User: The target is a C-type lysozyme inhibitor domain-containing protein from Psychrobacter.

Target sequence: MKKLMAAAPVVLLLAACATNAPMTSTDQTTIMSCQDNGQVMAAYSANGQVANLNVTLPKVGINNKKLTLNQAVSGSGARYTNTTDPKMSYDWHTKADYGVMSVKMANGQKYSVNCKV

Starting minibinder: DELEKELREQLEVLFKIYSKGNPGGRVSQMDSLQVVKDLYKQNGIDDVSFKVMDEARKFVDSQGANDDDDYLPKADKEPFIKFAIKLFKKELQ

Computed backbone of the complex, before any changes:
Amino acid sequence: MKKLMAAAPVVLLLAACATNAPMTSTDQTTIMSCQDNGQVMAAYSANGQVANLNVTLPKVGINNKKLTLNQAVSGSGARYTNTTDPKMSYDWHTKADYGVMSVKMANGQKYSVNCKV
Amino acid sequence: DELEKELREQLEVLFKIYSKGNPGGRVSQMDSLQVVKDLYKQNGIDDVSFKVMDEARKFVDSQGANDDDDYLPKADKEPFIKFAIKLFKKELQ
Repeated sequence: MKKLMAAAPVVLLLAACATNAPMTSTDQTTIMSCQDNGQVMAAYSANGQVANLNVTLPKVGINNKKLTLNQAVSGSGARYTNTTDPKMSYDWHTKADYGVMSVKMANGQKYSVNCKV
Repeated sequence: DELEKELREQLEVLFKIYSKGNPGGRVSQMDSLQVVKDLYKQNGIDDVSFKVMDEARKFVDSQGANDDDDYLPKADKEPFIKFAIKLFKKELQ
């Protein structure tokens, strides 16, 4: 006889029962130091489709800005974007303990910094 | 020289690891950072500086970056290995 009980709670029910919420943004916040005295604090939704960031980029006047970014197509790692603000668009690309935070300003200027844990 | 030969052998393995599953067997900017990190660590350097990260990303960007939509620039094996050897030798100076 197989041990059927492990299968039921593992994937489907435990996906629902991942309700102990170890994947909550508060519990899974990654803090990265960035060039130019920047910082990105990142928390990701359980399905990986959303990144909630707190971004500090002194060179472009951003201080503790809370952003919600949506997953975009990426060939490697995870990429998240927010282009809903006409004044500034955001791009967060991360893999393992590295990331790249990019902003594109309304005048077309781009600014990017490397970040690492 | 012997250092360059050793670095190339290490880079052949690392490139294969990090290009696995990528379209065309190339490495992205983020893959390049992982290759450089492991190359440095294998050679006794645990810290990859922001300057080195920037150089690696800039190299991959230069390799045919059509930055259309959501696709990232990628580098082919031989150009990347040559770049990485040069990058590492510069670190030793």

Reply: All structures and binding effects described here are computed predictions, not laboratory measurements.

User: With the starting binder as the reference, what does M to N at position 53 do?

Reply: It is predicted to destabilize the complex greatly. M53, in binder helix 3, rests against target Y98 and N114, whereas the variant cannot be placed reliably. Short, polar asparagine probably cannot replace that hydrophobic packing.

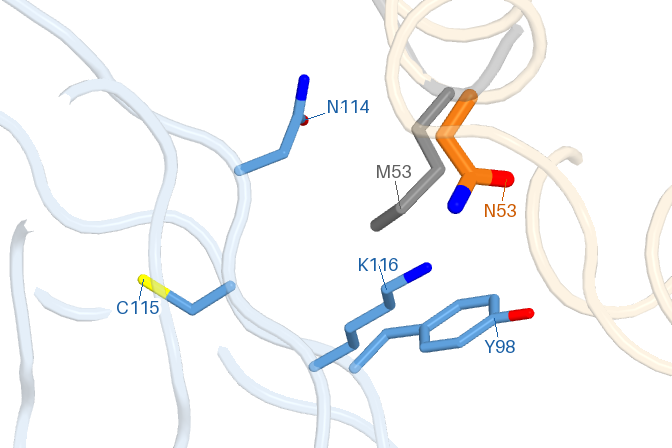
M to N at position 53, overlaid on the reference pose, with the old side chain gray, the new orange, and target Y98 and N114 blue. Here and below, any dashes link polar atoms that lie close in one sampled model; some don't hold up in repeat predictions, and the text doesn't count them.

User: And S to E at position 28?

Reply: This is computed to be favorable and becomes the reference. In a binder loop, S28 only grazes target S76. The longer glutamate lies against target G75 and S76 and hydrogen-bonds to the S76 backbone, plausibly anchoring the loop. Binder M30 and Q34 also gain backbone hydrogen bonds with target Y98.

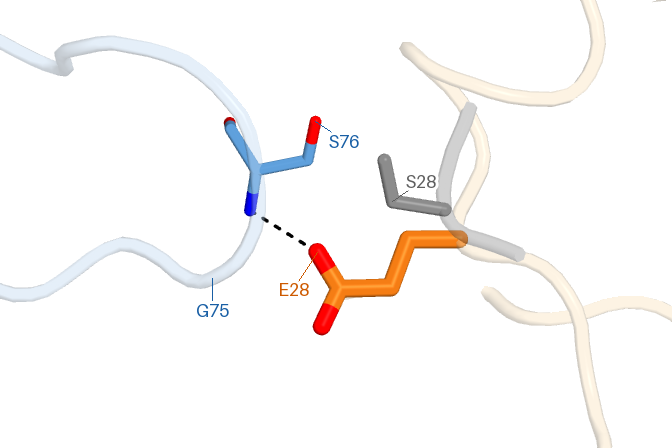
S to E at position 28, beside target G75 and S76.

User: What about L to V at position 33, K to L at 37 and M to R at 53?

Reply: Together they are predicted to diminish binding sharply. All three original residues touch target Y98, and K37 forms a salt bridge with target D97. No dependable binding mode remains, perhaps because the packing around Y98 is disrupted.

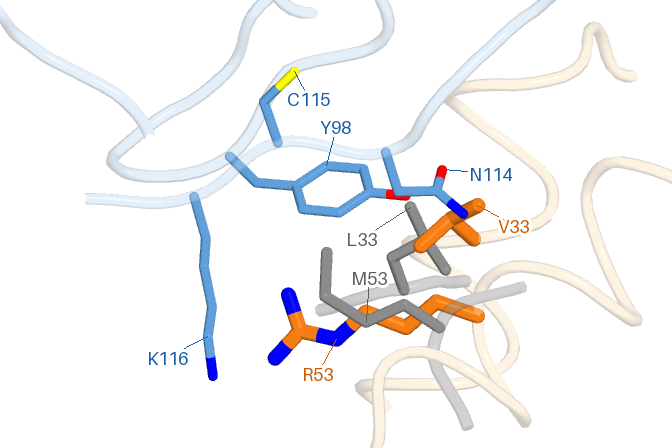
M to R at position 53 and L to V at 33, near target Y98 and N114.

User: How does D to K at position 54 fare?

Reply: It is computed to be strongly unfavorable. Binder D54 sits against target Q35, but with lysine the binder's placement is uncertain. Reversing the charge may cause repulsion with binder R57, a helical turn away.

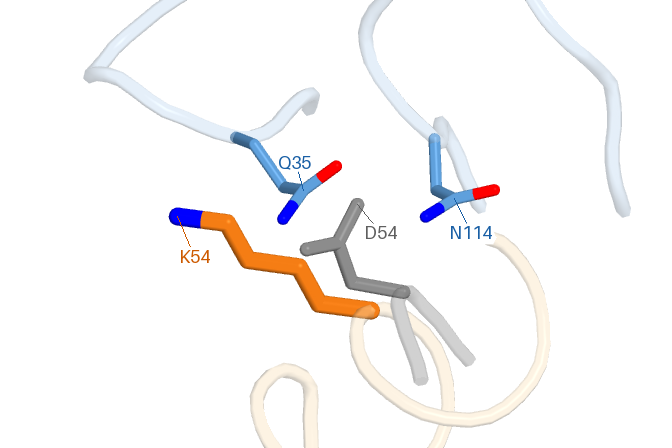
D to K at position 54, overlaid on the reference pose by target Q35 and N114.

User: And D to G at position 54 with L to Y at 72?

Reply: The pair is predicted to diminish binding. Glycine gives up most contact with target Q35 and may loosen helix 3, while binder loop residue 72 shifts from target S74 to V73. Either mutation could be responsible.

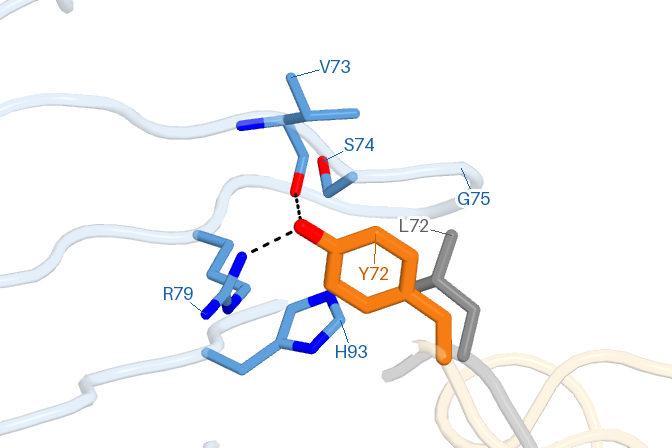
L to Y at position 72, near target V73 and S74.

User: What of M to T at position 30, Q to F at 34 and D to L at 54?

Reply: These are predicted to destabilize the complex severely. In the reference, M30 covers target H93, T94, K95 and Y98, Q34 has a backbone hydrogen bond with Y98, and D54 meets target Q35. The variant has no trustworthy arrangement, so its contacts cannot explain the loss.

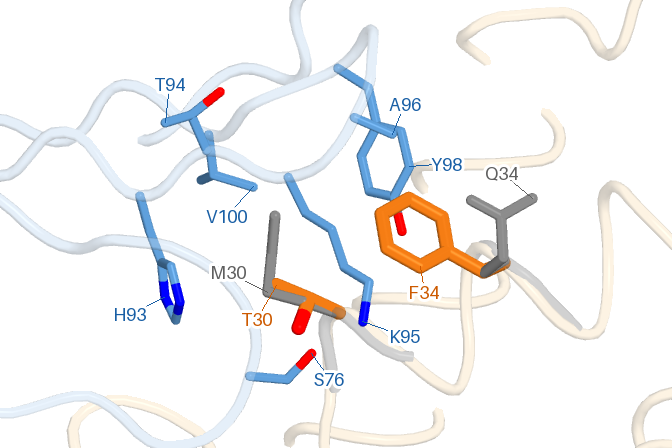
M to T at position 30 and Q to F at 34, overlaid on the reference pose near target K95 and Y98.

User: How about E to S at position 28, V to D at 48 and R to Q at 57?

Reply: The combination is computed to be roughly neutral, so the reference stays. The new residues only brush target S76, K116 and N114, respectively, losing their predecessors' hydrogen bonds. New contacts may compensate, including a hydrogen bond from binder Q29 to target N114.

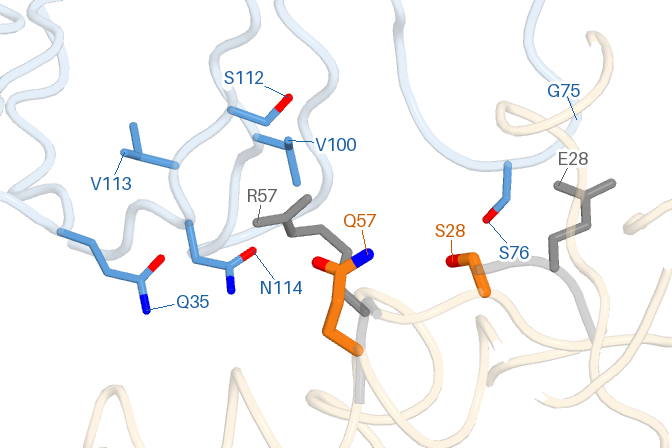
R to Q at position 57 and E to S at 28, with target N114 and S76.

User: And L to F at position 33 with Q to L at 34?

Reply: This variant is predicted to boost binding and becomes the reference. On binder helix 2, F33 keeps target Y98 and also reaches V100. L34 trades a backbone hydrogen bond for packing against target K95, A96 and Y98. Fuller hydrophobic coverage probably helps, though binder D54 also gains hydrogen bonds to target Q35 and N114.

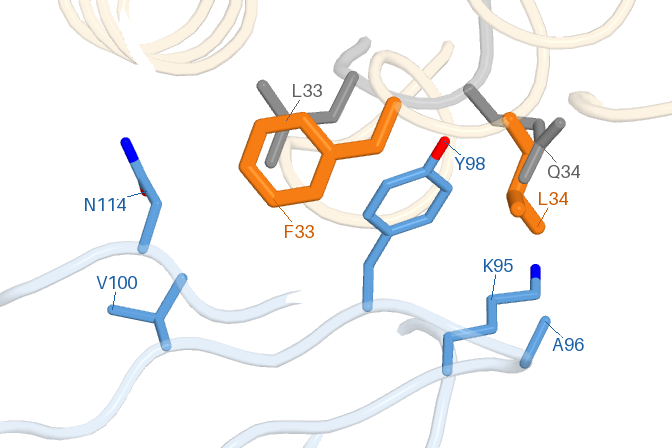
Q to L at position 34 and L to F at 33, beside target K95, A96, Y98 and V100.

User: What does M to K at position 53 do?

Reply: It is computed to be highly unfavorable. M53 nestles among target Y98, N114 and K116, and lysine yields no convincing complex. Its length is similar, so the likely problem is burying a positive charge beside K116.

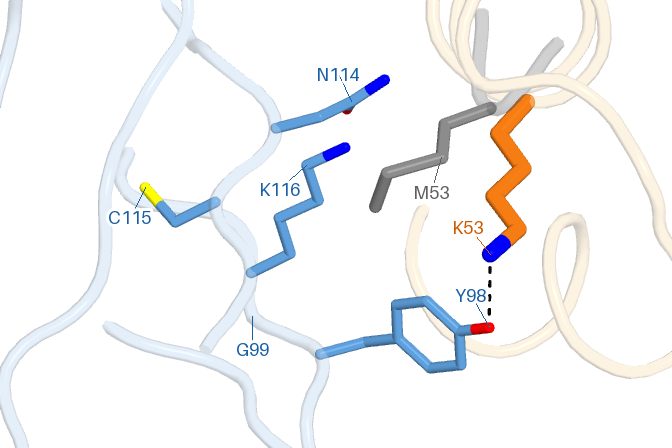
M to K at position 53, among target Y98, N114 and K116.

User: What about F to W at position 50 with R to F at 57?

Reply: They are predicted to diminish binding greatly. W50 touches the same target stretches as F50, S33 to Q35 and N114 to K116. F57 still meets target V100 but cannot make arginine's hydrogen bond to N114, and binder D54 loses its bond there too. Lost polar pairing or tryptophan's bulk could be the cause.

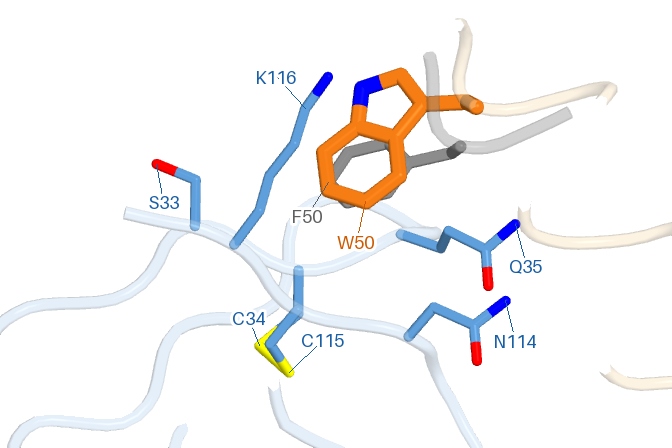
F to W at position 50, against target C34, Q35, C115 and K116.

User: And Q to Y at position 29, D to Y at 47 and R to Q at 57?

Reply: This set is predicted to destabilize the complex markedly. Y29 gains contact with target V100, while Q57 loses it but still hydrogen-bonds to target N114. Y47 forfeits the salt bridge to target K116, a plausible contributor.

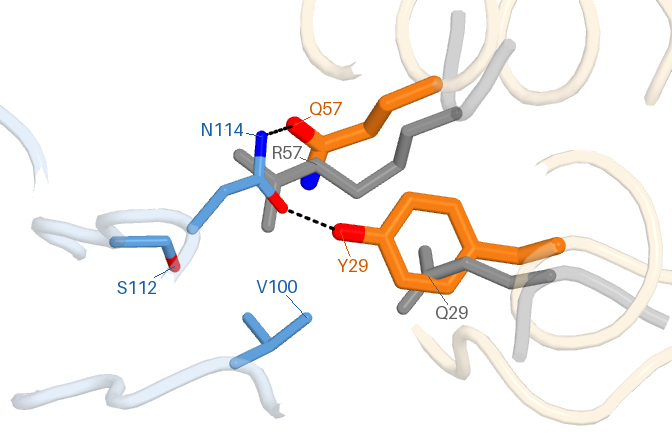
R to Q at position 57 and Q to Y at 29, near target V100 and N114.

User: How do K to W at position 37 and M to A at 53 fare?

Reply: They are computed to be very unfavorable. Tryptophan cannot keep the salt bridge to target D97, and alanine probably leaves a gap beside target Y98. No reliable docking emerges.

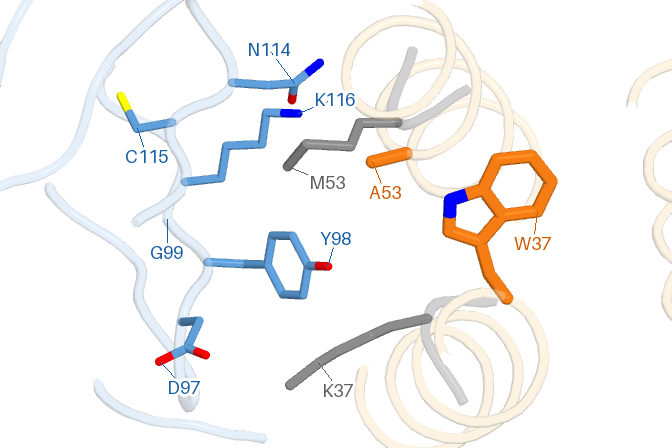
M to A at position 53 and K to W at 37, overlaid on the reference pose by target D97 and Y98.

User: What of F to H at position 33, V to I at 48 and F to N at 50?

Reply: These mutations are predicted to diminish binding steeply, leaving the bound geometry unresolved. Both phenylalanines become more polar, which likely weakens packing on target Y98 and V100 and around C34 and C115. The isoleucine's effect cannot be separated out.

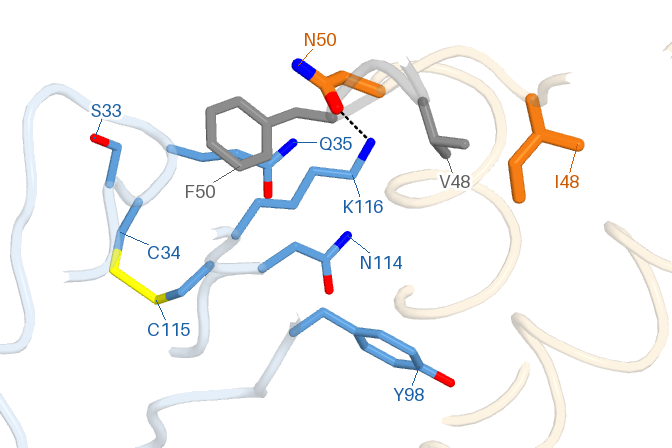
F to N at position 50 and V to I at 48, near target C34, C115 and K116.

User: And E to Q at position 28 with F to R at 50?

Reply: This pair is predicted to destabilize the complex heavily, with no credible fit found. Glutamine could in principle keep glutamate's hydrogen bond, so suspicion falls on replacing the binder's aromatic ring with a positive charge near target K116.

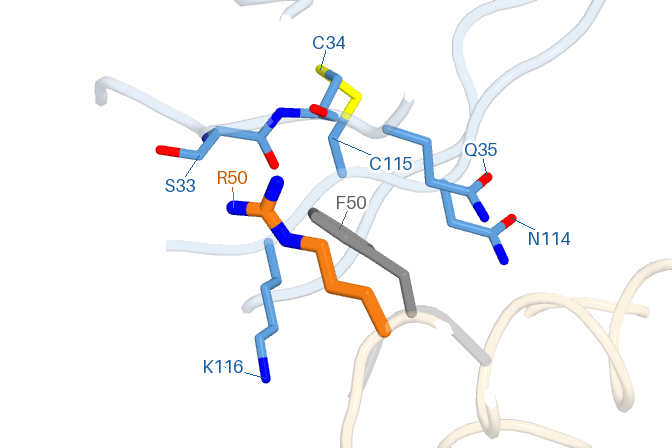
F to R at position 50, beside target C34, C115 and K116.

User: What does V to A at position 48 do?

Reply: It is computed to be strongly unfavorable. V48 has a backbone hydrogen bond with target K116, while A48 makes no lasting contact, and binder D54 loses its bonds to target Q35 and N114. Alanine has the same backbone atoms, so valine may help shape this loop.

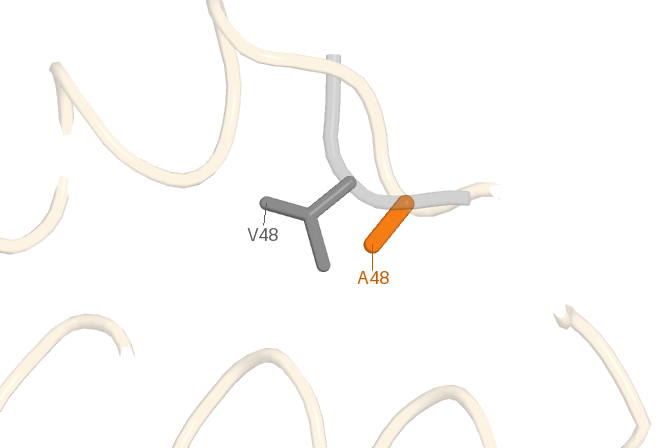
V to A at position 48, with the reference binder overlaid on the new pose.

User: How about Q to V at position 29, M to V at 30 and N to I at 66?

Reply: The trio is predicted to stabilize the complex and becomes the reference. V29 newly grazes target V100, V30 keeps target H93, T94 and K95 but leaves Y98, and residue 66 still has no steady contact. Binder E28 moves its hydrogen bond to the backbone of target G75, which binder P23 now touches. Compact valines may seat the helix better, but the contacts give no clear explanation.

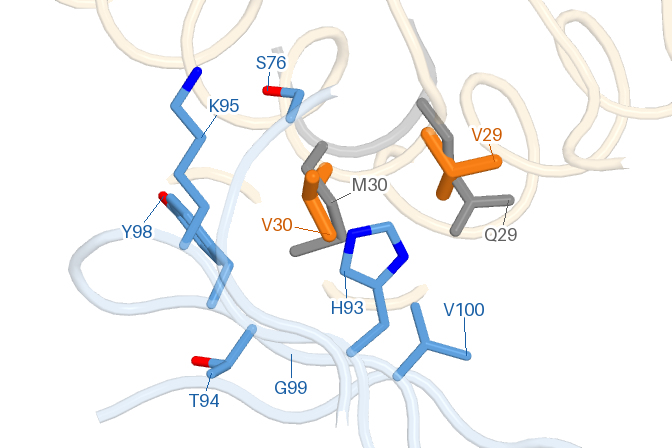
M to V at position 30 and Q to V at 29, near target H93, T94, K95 and V100.

User: And E to S at position 28 with F to L at 33?

Reply: These reversions are predicted to diminish binding substantially. S28 loses the hydrogen bond to target G75, and L33 retains target Y98 but not V100. The shorter side chains apparently lack the reach.

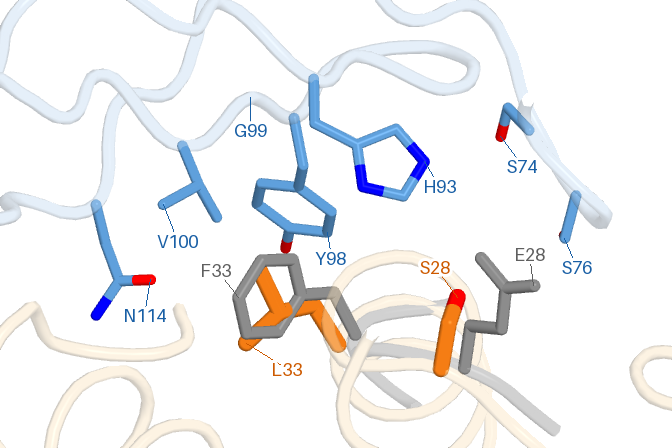
E to S at position 28 and F to L at 33, with target S76, Y98 and V100.

User: Which design comes out best, and what does this target want?

Reply: The reference carrying E28, V29, V30, F33, L34 and I66 is predicted to bind far better than the start, with a confidently modelled interface.

Final sequence: DELEKELREQLEVLFKIYSKGNPGGRVEVVDSFLVVKDLYKQNGIDDVSFKVMDEARKFVDSQGAIDDDDYLPKADKEPFIKFAIKLFKKELQ

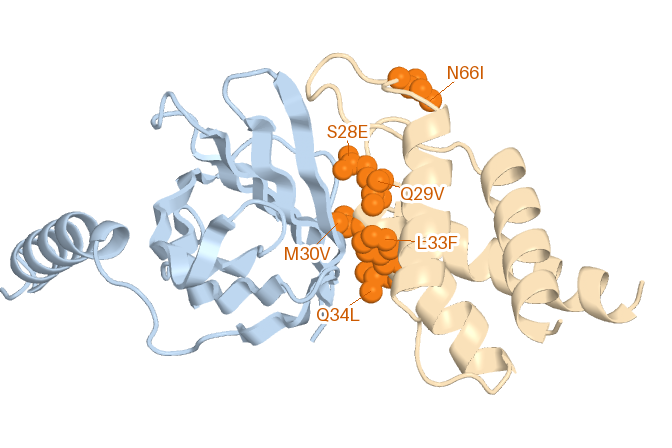
The final complex, with the target pale blue, the binder pale orange and mutated side chains as orange spheres.

The predictions favor hydrophobic coverage of the target's strands. Binder F33 and L34 cover target Y98 and its neighbors, compact V30 meets target H93 to K95, flexible M53 fits among target Y98, N114 and K116, and aromatic F50 lies over target C34 and C115.

Around that core, they favor polar links: binder E28 to the backbone of the target's G75 loop, acidic D31 and D47 to target K95 and K116, and D54 and R57 to target N114, with V48 preserving a backbone bond to target K116. D31 is never varied, and many preferences rest on combined mutations.

The predictions argue against polar or charged residues at binder position 53 and probably 50, lysine at 54, alanine at 48, and shortening 28 and 33 together.